Antibody Fv design against Halanaerobium endonuclease III

A phenylalanine at the very end of the target chain marked this site on Halanaerobium endonuclease III, beside a run of acidic residues and parts of two helices. The structures were models, and computation rather than experiment decided whether a change strengthened, weakened or preserved binding.

Target sequence: MKVYPNGGVYILKIKLEKAKSIEIGALGQNDFAAGYYFYAGTAQRNLEARIKRHYSSEKKLHWHIDYLLTQAELESDFVFELPSEGECFLAQTLKDNGGSMPIAGFGASDCSCSSHLIYFSLSRGKTVVEELLNNKDLAAEFDSF

Starting Fv: VH: EVQLVESGGGLVQPKGSLKLSCAASGFTFSSSSMNWVRQAPGKGLEWVARIYSKRLAYVTYYADSVKDRFTISRDDSQSMLYLQMNNLKTEDTAMYYCVRGPFDYWGQGTSVTVSS VL: DIQMTQSPASLSASVGETVTITCRASGNVVRPVAWFQQKQGKSPQLLVYNTNKLDDGVPSRFSGSGSGTQYSLKINSLQPEDFGSYYCQHKYNGLITFGGGTKLEIK

Predicted structure:
């Protein structure tokens, strides 16, 4: 049983086994390569409910991530006790460590980041977050949970 | 070699003010969160405050015991960490340590005594 | 509001013995714990971070473990340089809490 803090920043680890074209709400039809997609999000209260909603198949499609999750597997989540500023920091850290941001504007309407969805190949994405958290200096900045 | 050198401690009266400094070298200061930790004579360690790097918007956190009286700040261009202490109380008497993010390096401390 | 209760407060042991120091978190929250050593008159030094990872240069006779609400630091085959005070540390919701400390003295 996973225990969640009341609020923080999170990364959703999402696996897409085969390339697909997916309609992402107002962003329209987008091509997704097979691989791992990491979504950076925040909930500064009621975080557990937010995370459980992402795992649920019974929800109204509202956010960009909701559309992707109808077509891809939410494999796990990572949670960090950071203020909302940590959301963009986590997204940029993943990009700086080999990720790409294939869908401009994904989940980023309220910030200056280009995207909160970061792509890695199937091989690289499998372990990238765990490897970042093994870096003592980087982990200290995340306040990992 | 990482070095953290605190200064600014001394004797001060209750309700007085004091500003501590910490000079950092041997690492990329601007990328590291920084902390103050104190230790009253004969007592254990008590965390006081933390300030994050610029990339996390210099967000600060404080222990309840010092909230609204102490202010942590930093100057990345000079690699300096500060602690402004206002409305000092006798229970603030302690050795104050400068500590970088991973808590792997601590300064030698600077002594603060709050007494009438 | 997670508090760390560290035990024992003091402990006497001989060189060559094995000792265990514990920290118990209030509440049922899984969190990484760090362990620190402080020799008399000196600044604290990091021993263990992320519950079970030794910091660079820390002898392998030290080990950390734990999960849930209980965490331990074990010191095998005590050496003369191991005597001093030990503190656990927990991070919660941006706040940092140290245990009350354990003074390890030579018997």
């Amino acid at each position: 049983m996973k225990v969640y803090p009341n609020g923080g920043v999170y990364i959703l680890k999402i696996k897409l086994e085969k390339a697909k074209s997916i309609e992402i709400g107002a962003l329209g039809q987008n091509d997704f390569a097979a691989g791992y997609y990491f979504y950076a999000g925040t909930a500064q209260r009621n975080l557990e409910a937010r995370i459980k909603r992402h795992y649920s198949s019974e929800k109204k499609l509202h956010w960009h991530i909701d559309y992707l999750l109808t077509q891809a597997e939410l494999e796990s989540d990572f949670v960090f006790e950071l203020p909302s500023e940590g959301e963009c920091f986590l997204a940029q850290t993943l990009k700086d460590n080999g990720g790409s941001m294939p869908i401009a504007g994904f989940g980023a309407s309220d910030c200056s980041c280009s995207s909160h969805l970061i792509y890695f190949s199937l091989s690289r994405g499998k372990t990238v977050v765990e490897e970042l958290l093994n870096n003592k200096d980087l982990a200290a900045e995340f306040d990992s949970f | 070699e990482v070095q953290l050198v605190e200064s600014g401690g001394g004797l001060v009266q209750p309700k007085g003010s004091l500003k501590l400094s910490c000079a950092a070298s041997g690492f990329t200061f601007s990328s590291s969160s920084m902390n103050w930790v104190r230790q009253a004579p004969g007592k254990g360690l008590e965390w006081v405050a933390r300030i994050y790097s610029k990339r996390l918007a210099y967000v600060t956190y404080y222990a309840d015991s010092v909230k609204d009286r102490f202010t942590i700040s930093r100057d990345d261009s000079q690699s300096m960490l500060y602690l402004q202490m206002n409305n000092l109380k006798t229970e603030d008497t302690a050795m104050y340590y400068c500590v970088r993010g991973p808590f792997d390096y601590w300064g030698q401390g600077t002594s603060v005594t709050v007494s009438s | 509001d997670i508090q760390m209760t560290q035990s024992p407060a003091s402990l006497s042991a001989s060189v060559g013995e094995t000792v265990t120091i514990t920290c118990r978190a209030s509440g049922n929250v899984v969190r990484p714990v760090a362990w620190f050593q402080q020799k008399q008159g000196k600044s604290p030094q990091l021993l263990v971070y992320n519950t079970n990872k030794l910091d660079d240069g820390v002898p392998s006779r030290f080990s950390g473990s734990g999960s849930g609400t209980q965490y331990s630091l074990k010191i095998n085959s005590l050496q003369p340089e191991d005597f001093g005070s030990y503190y656990c540390q927990h991070k919660y919701n941006g706040l940092i809490t140290f245990g009350g400390g354990t003074k390890l003295e030579i018997k």

Binder residues carry H: (heavy) or L: (light), and target residues have no prefix. Numbering is sequential along each chain. The baseline was the best design at each step.

Step 1. For the H:p.Arg50Glu, H:p.Leu56Arg and L:p.Gly94Asp variant, the interface was predicted to bind far worse. In CDR-H2, H:Arg50 had formed a salt bridge with Asp143 and H:Leu56 had rested on Phe89, while L:Gly94 in CDR-L3 lay near Glu81 and Asp143. The variant could not be placed reliably, so its contacts were unknown. Adding carboxylates beside acidic target residues plausibly caused repulsion.

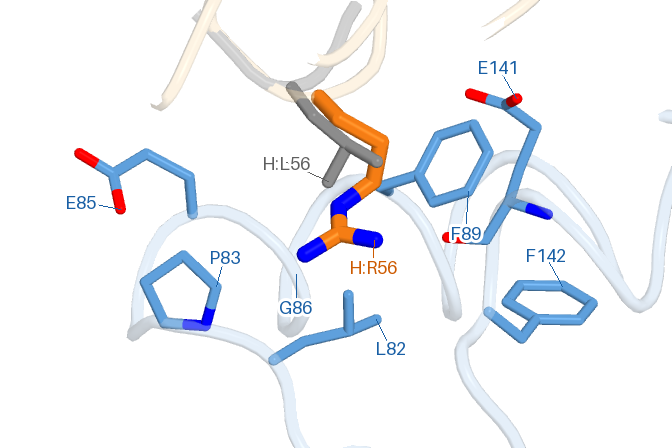
H:p.Leu56Arg laid onto the starting pose near Leu82, Phe89 and Glu141, with the old side chain gray, the new one orange and target residues blue. Only one of the repeated predictions is pictured each time, with dashes for its possible hydrogen bonds; the text follows the consensus of the predictions, so the two can differ.

Step 2. H:p.Ser53Arg, L:p.Arg31Gln and L:p.Lys53Val made predicted binding weaker. H:Arg53 gained a salt bridge with Glu141 and contact with Phe89. In CDR-L1, however, L:Gln31 lost the arginine's salt bridge with Glu81 and its packing against Phe145. L:Val53 gave up a hydrogen bond to Asn134, which L:Asn50 took over. The light-chain losses may have outweighed the new ion pair.

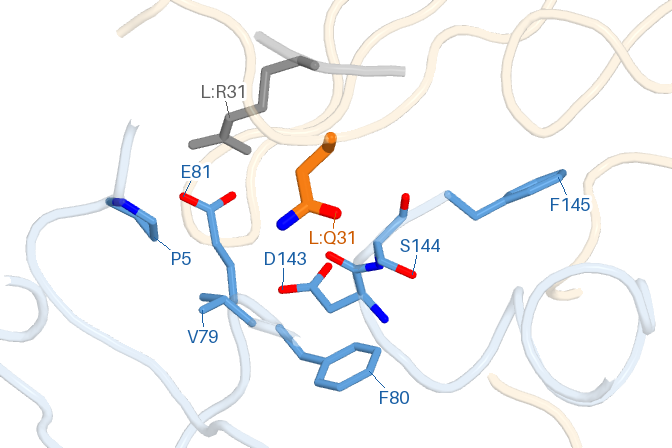
L:p.Arg31Gln beside Glu81, Asp143 and Phe145.

Step 3. With H:p.Ser31Ile, L:p.Arg31Lys and L:p.Tyr92His, the binder was predicted to be looser than the baseline. L:Lys31 kept the Glu81 salt bridge but left Phe145, which L:Tyr49 and L:Lys91 now touched. L:His92, like the tyrosine, only grazed Glu81. H:Ile31 settled against Glu141 in CDR-H1, and nearby H:Ser33 lost its side-chain hydrogen bond to that glutamate, possibly a poor trade for a charged group.

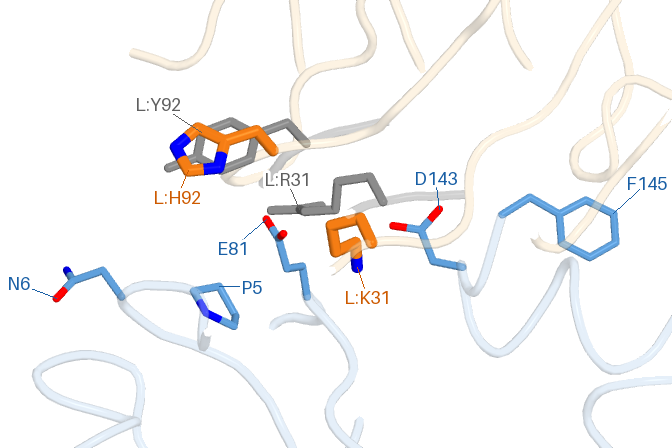
L:p.Arg31Lys and L:p.Tyr92His near Glu81, Asp143 and Phe145.

Step 4. Once the binder acquired L:p.Arg31Leu, L:p.Tyr92Asn and L:p.Gly94Glu, the complex was expected to be less stable. L:Leu31 touched Pro5 and Glu81 but could not form a salt bridge, and Phe145 contact went too. L:Asn92 leaned on Glu81, while L:Glu94 found no lasting partner. Although H:Arg55 gained an ion pair with Glu141, the hydrogen bonds from H:Ser33 to Glu141 and H:Tyr52 to Asp143 disappeared. Making the binder less positive probably suited this acidic patch badly.

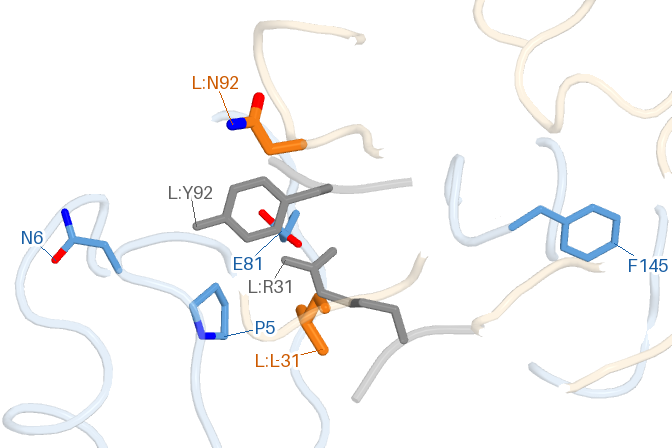
L:p.Arg31Leu and L:p.Tyr92Asn near Pro5, Glu81 and Phe145.

Step 5. For H:p.Leu56Met, L:p.Lys91His and L:p.Tyr92Lys, predicted affinity rose above the baseline. The flexible methionine extended the leucine's Phe89 contact across Pro83, Glu85 and Gly86. L:His91 replaced the salt bridge to Asp143 with a hydrogen bond, while L:Arg31 left Phe145 and bonded to the Asp143 backbone. L:Lys92 hardly met Glu81, though its charge may have complemented the acidic surroundings. All three mutations were carried forward.

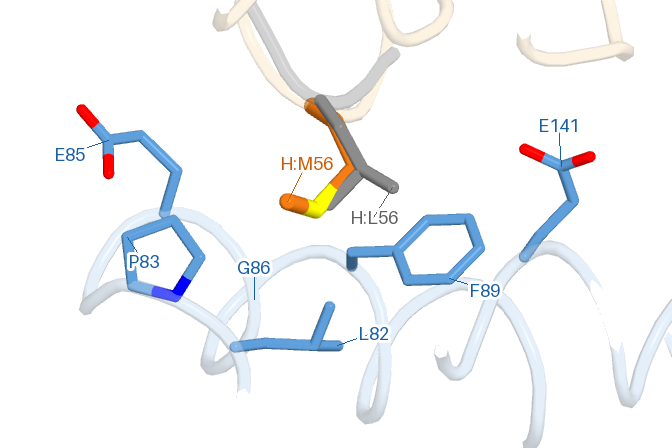
H:p.Leu56Met beside Pro83, Glu85, Gly86 and Phe89.

Step 6. L:p.Arg31Lys, L:p.His91Lys and L:p.Lys92Tyr made the binder, by prediction, looser than the baseline. L:Lys91 restored its salt bridge with Asp143, and L:Tyr92 remained marginal. L:Arg31 had been pairing with both Glu81 and Asp143, whereas lysine reached only Glu81. Arginine's broad guanidinium group can span partners that a single amine cannot, which may explain part of the decline.

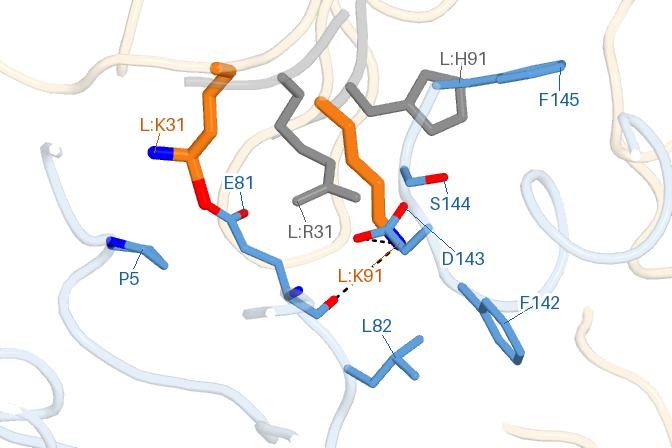
L:p.Arg31Lys and L:p.His91Lys near Glu81 and Asp143.

Step 7. For the H:p.Pro102Tyr, L:p.Arg31Thr and L:p.Pro32Ser variant, the modelled interface bound far worse. In CDR-H3, H:Tyr102 kept the proline's contacts with Lys136, Ala140 and Phe145 and added Ala139. L:Thr31 lost the arginine's salt bridges, while L:Ser32 left Ser144 and hydrogen-bonded to the Phe145 backbone. H:Ser33 also released Glu141, and H:Arg100 released Asp137. Replacing two rigid prolines may have unsettled the loops supporting these polar contacts.

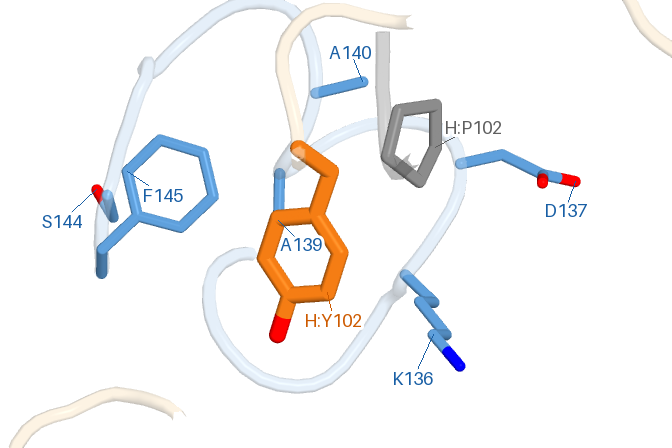
H:p.Pro102Tyr beside Lys136, Ala139, Ala140 and Phe145.

Step 8. H:p.Tyr52Arg, H:p.Met56Leu and L:p.His91Lys made computed binding stronger. Where the tyrosine had lain against Leu82, H:Arg52 formed a salt bridge with Asp143 and a hydrogen bond to the Glu81 backbone. H:Leu56 gave up the methionine's wider spread but covered Leu82 and Phe89. L:Lys91 paired with Asp143 and bonded to the Ala140 backbone. Surrounding Asp143 with cations that also reached backbone carbonyls probably helped. All three mutations entered the baseline.

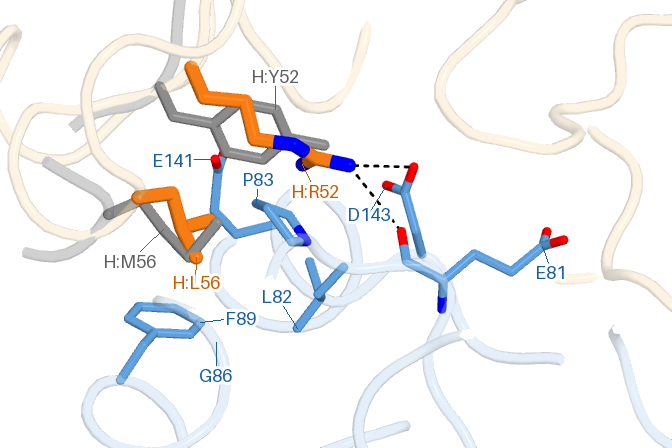
H:p.Met56Leu and H:p.Tyr52Arg near Glu81, Leu82, Phe89 and Asp143.

Step 9. With L:p.Val30Ile, L:p.Lys53Val and L:p.Lys92Thr, the binder was predicted to be about on par with the baseline, which was retained. L:Ile30 brushed Phe145, where valine had made no lasting contact. L:Val53 lost a faint contact with Asn134, and L:Thr92 stayed at the fringe of Glu81. These positions seemed peripheral, with even their positive charges dispensable here.

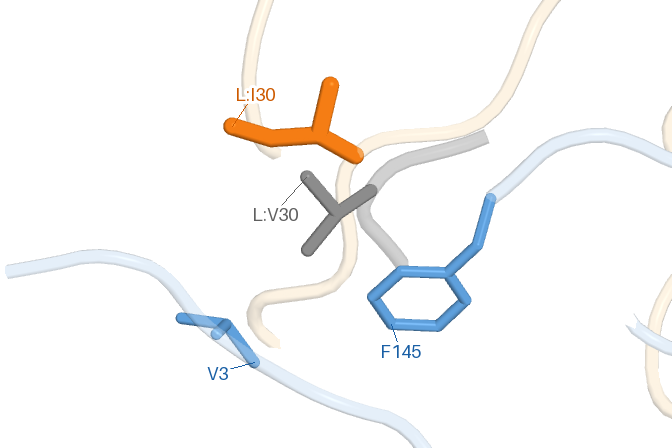
L:p.Val30Ile near Val3 and Phe145.

Step 10. With H:p.Arg52Lys, H:p.Arg55Trp and L:p.Val30Leu in place, the complex was expected to be less stable. H:Lys52 kept the Asp143 salt bridge but moved its backbone partner from Glu81 to Glu141. H:Trp55 still met Phe89 but lost the arginine's Gln92 contact and Asp96 salt bridge. L:Leu30 stayed clear of the target, and H:Arg50 lost its bond to the Ala140 backbone. Aromatic bulk apparently did not repay the polar losses.

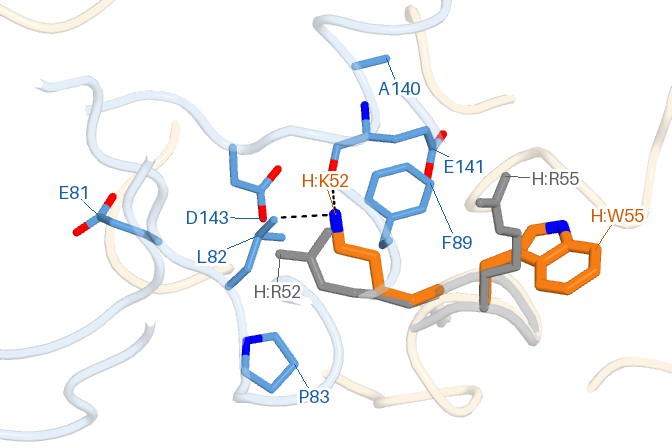
H:p.Arg52Lys and H:p.Arg55Trp near Glu81, Phe89, Glu141 and Asp143.

Step 11. For H:p.Ser33Gly, H:p.Leu56His and L:p.Asn93Lys, predicted affinity sank far below the baseline. H:Gly33 kept the main-chain bond to Glu141 but had no hydroxyl to offer. H:His56 still covered Leu82 and Phe89 and added a bond to the Glu141 backbone, while L:Lys93 preserved the main-chain bond to Glu81. Both H:Arg50 and L:Lys91 let go of Ala140. The missing hydroxyl or a polar ring on a hydrophobic patch could have been responsible.

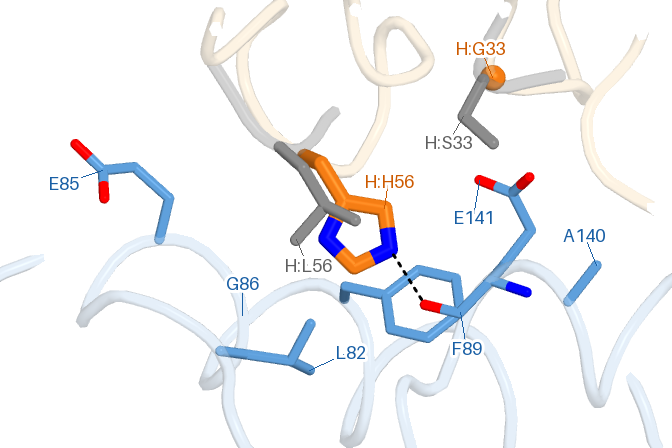
H:p.Leu56His and H:p.Ser33Gly near Leu82, Phe89 and Glu141.

Step 12. L:p.Arg31Gly, L:p.Asn50Gly and L:p.Lys92Arg left the binder neither clearly tighter nor looser in the prediction, and the baseline stood. L:Gly31 lost the Glu81 salt bridge and Phe145 packing, but L:Arg92, reaching further than the lysine, took up both. L:Gly50 shed only slight contacts with Leu133 and Asn134. This suggested that the arginine could come from either CDR-L1 or CDR-L3.

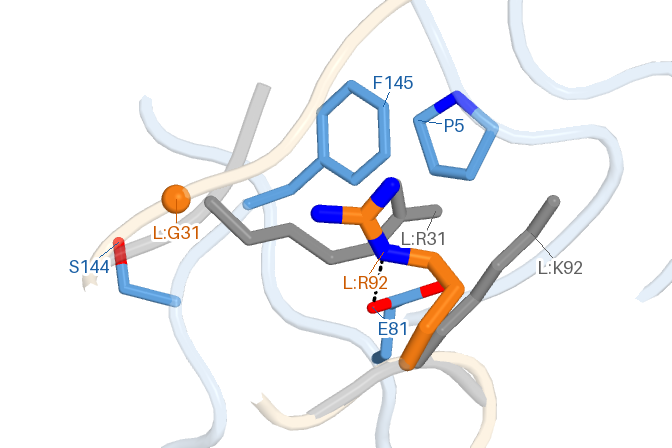
L:p.Lys92Arg and L:p.Arg31Gly near Glu81 and Phe145.

Step 13. For the H:p.Ser33Arg, H:p.Ala57Pro and H:p.Pro102Val variant, the interface was computed to bind far worse. H:Arg33 exchanged the serine's side-chain bond to Glu141 for an Asp143 salt bridge and a bond to the Ala140 backbone, which H:Arg50 and L:Lys91 both lost. H:Val102 kept Lys136 but left Ala140, H:Pro57 stayed on Glu85, and H:Arg55 released Asp96. The extra arginine may have displaced cations that were already well placed.

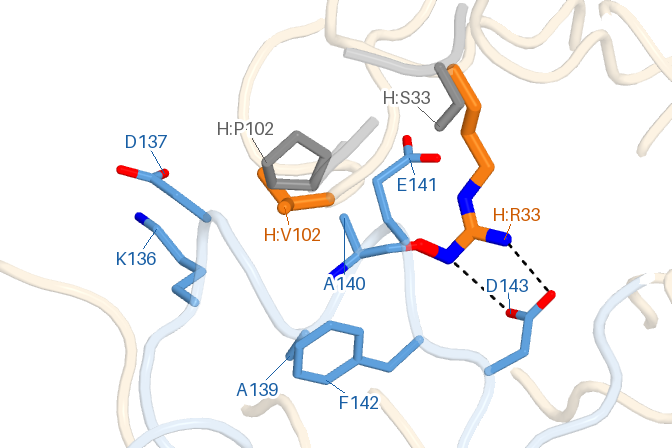
H:p.Ser33Arg and H:p.Pro102Val near Lys136, Ala140, Glu141 and Asp143.

Step 14. H:p.Arg50Asn, H:p.Pro102Leu and L:p.Asp55Glu made predicted binding much weaker. The shorter, neutral H:Asn50 held neither Asp143 nor Ala140. H:Leu102 added Ala139 to the proline's contacts, and L:Glu55 preserved the Lys136 salt bridge. H:Arg100 meanwhile lost Asp137, and L:Lys91 lost Ala140. Removing a central cation was a plausible cause, though the proline's replacement could also have contributed.

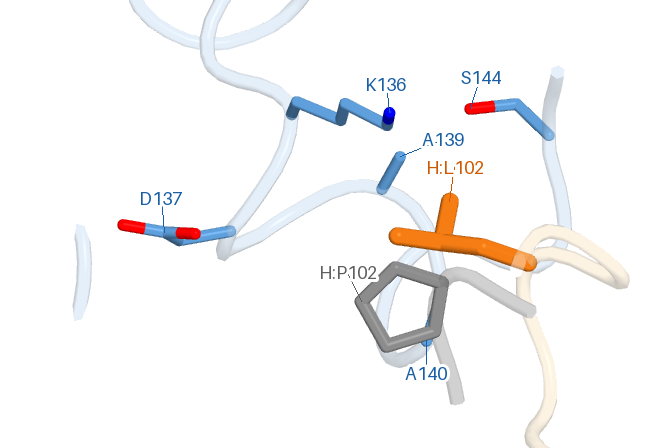
H:p.Pro102Leu beside Lys136, Asp137, Ala139 and Ala140.

The best design came from step 8 and was predicted to bind far better than the start, with a confidently modelled interface. After the reversions, it differed only by H:p.Tyr52Arg and L:p.Tyr92Lys.

Final Fv: VH: EVQLVESGGGLVQPKGSLKLSCAASGFTFSSSSMNWVRQAPGKGLEWVARIRSKRLAYVTYYADSVKDRFTISRDDSQSMLYLQMNNLKTEDTAMYYCVRGPFDYWGQGTSVTVSS VL: DIQMTQSPASLSASVGETVTITCRASGNVVRPVAWFQQKQGKSPQLLVYNTNKLDDGVPSRFSGSGSGTQYSLKINSLQPEDFGSYYCQHKKNGLITFGGGTKLEIK

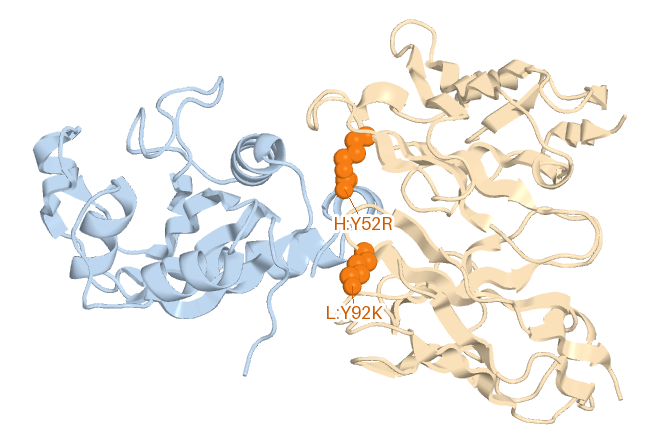
The final complex, with the target pale blue, the binder pale orange and the side chains that differ from the start as orange spheres.

The predictions favored long, positive side chains around Asp143, supplied by H:Arg50, H:Arg52 and L:Lys91, each also bonding to the target backbone. They favored an arginine spanning Glu81 and Phe145, from L:31 or L:92, and H:Arg55 reaching past Phe89 to Asp96. At H:56, leucine or methionine suited the hydrophobic surface around Phe89. Small H:Ser33 held Glu141, and compact H:Pro102 sat against Lys136 and Ala140. H:Arg100 paired with Asp137, while the basic Lys136 took acidic partners in H:Asp104 and L:Asp55.

Every variant that replaced H:Ser33, H:Arg50 or H:Pro102 fared far worse in prediction, although mutations always came in groups and individual blame remained an inference. The predictions also argued against acidic residues at L:94, polar residues at H:56, and new contacts that displaced existing bonds to Ala140 and Glu141.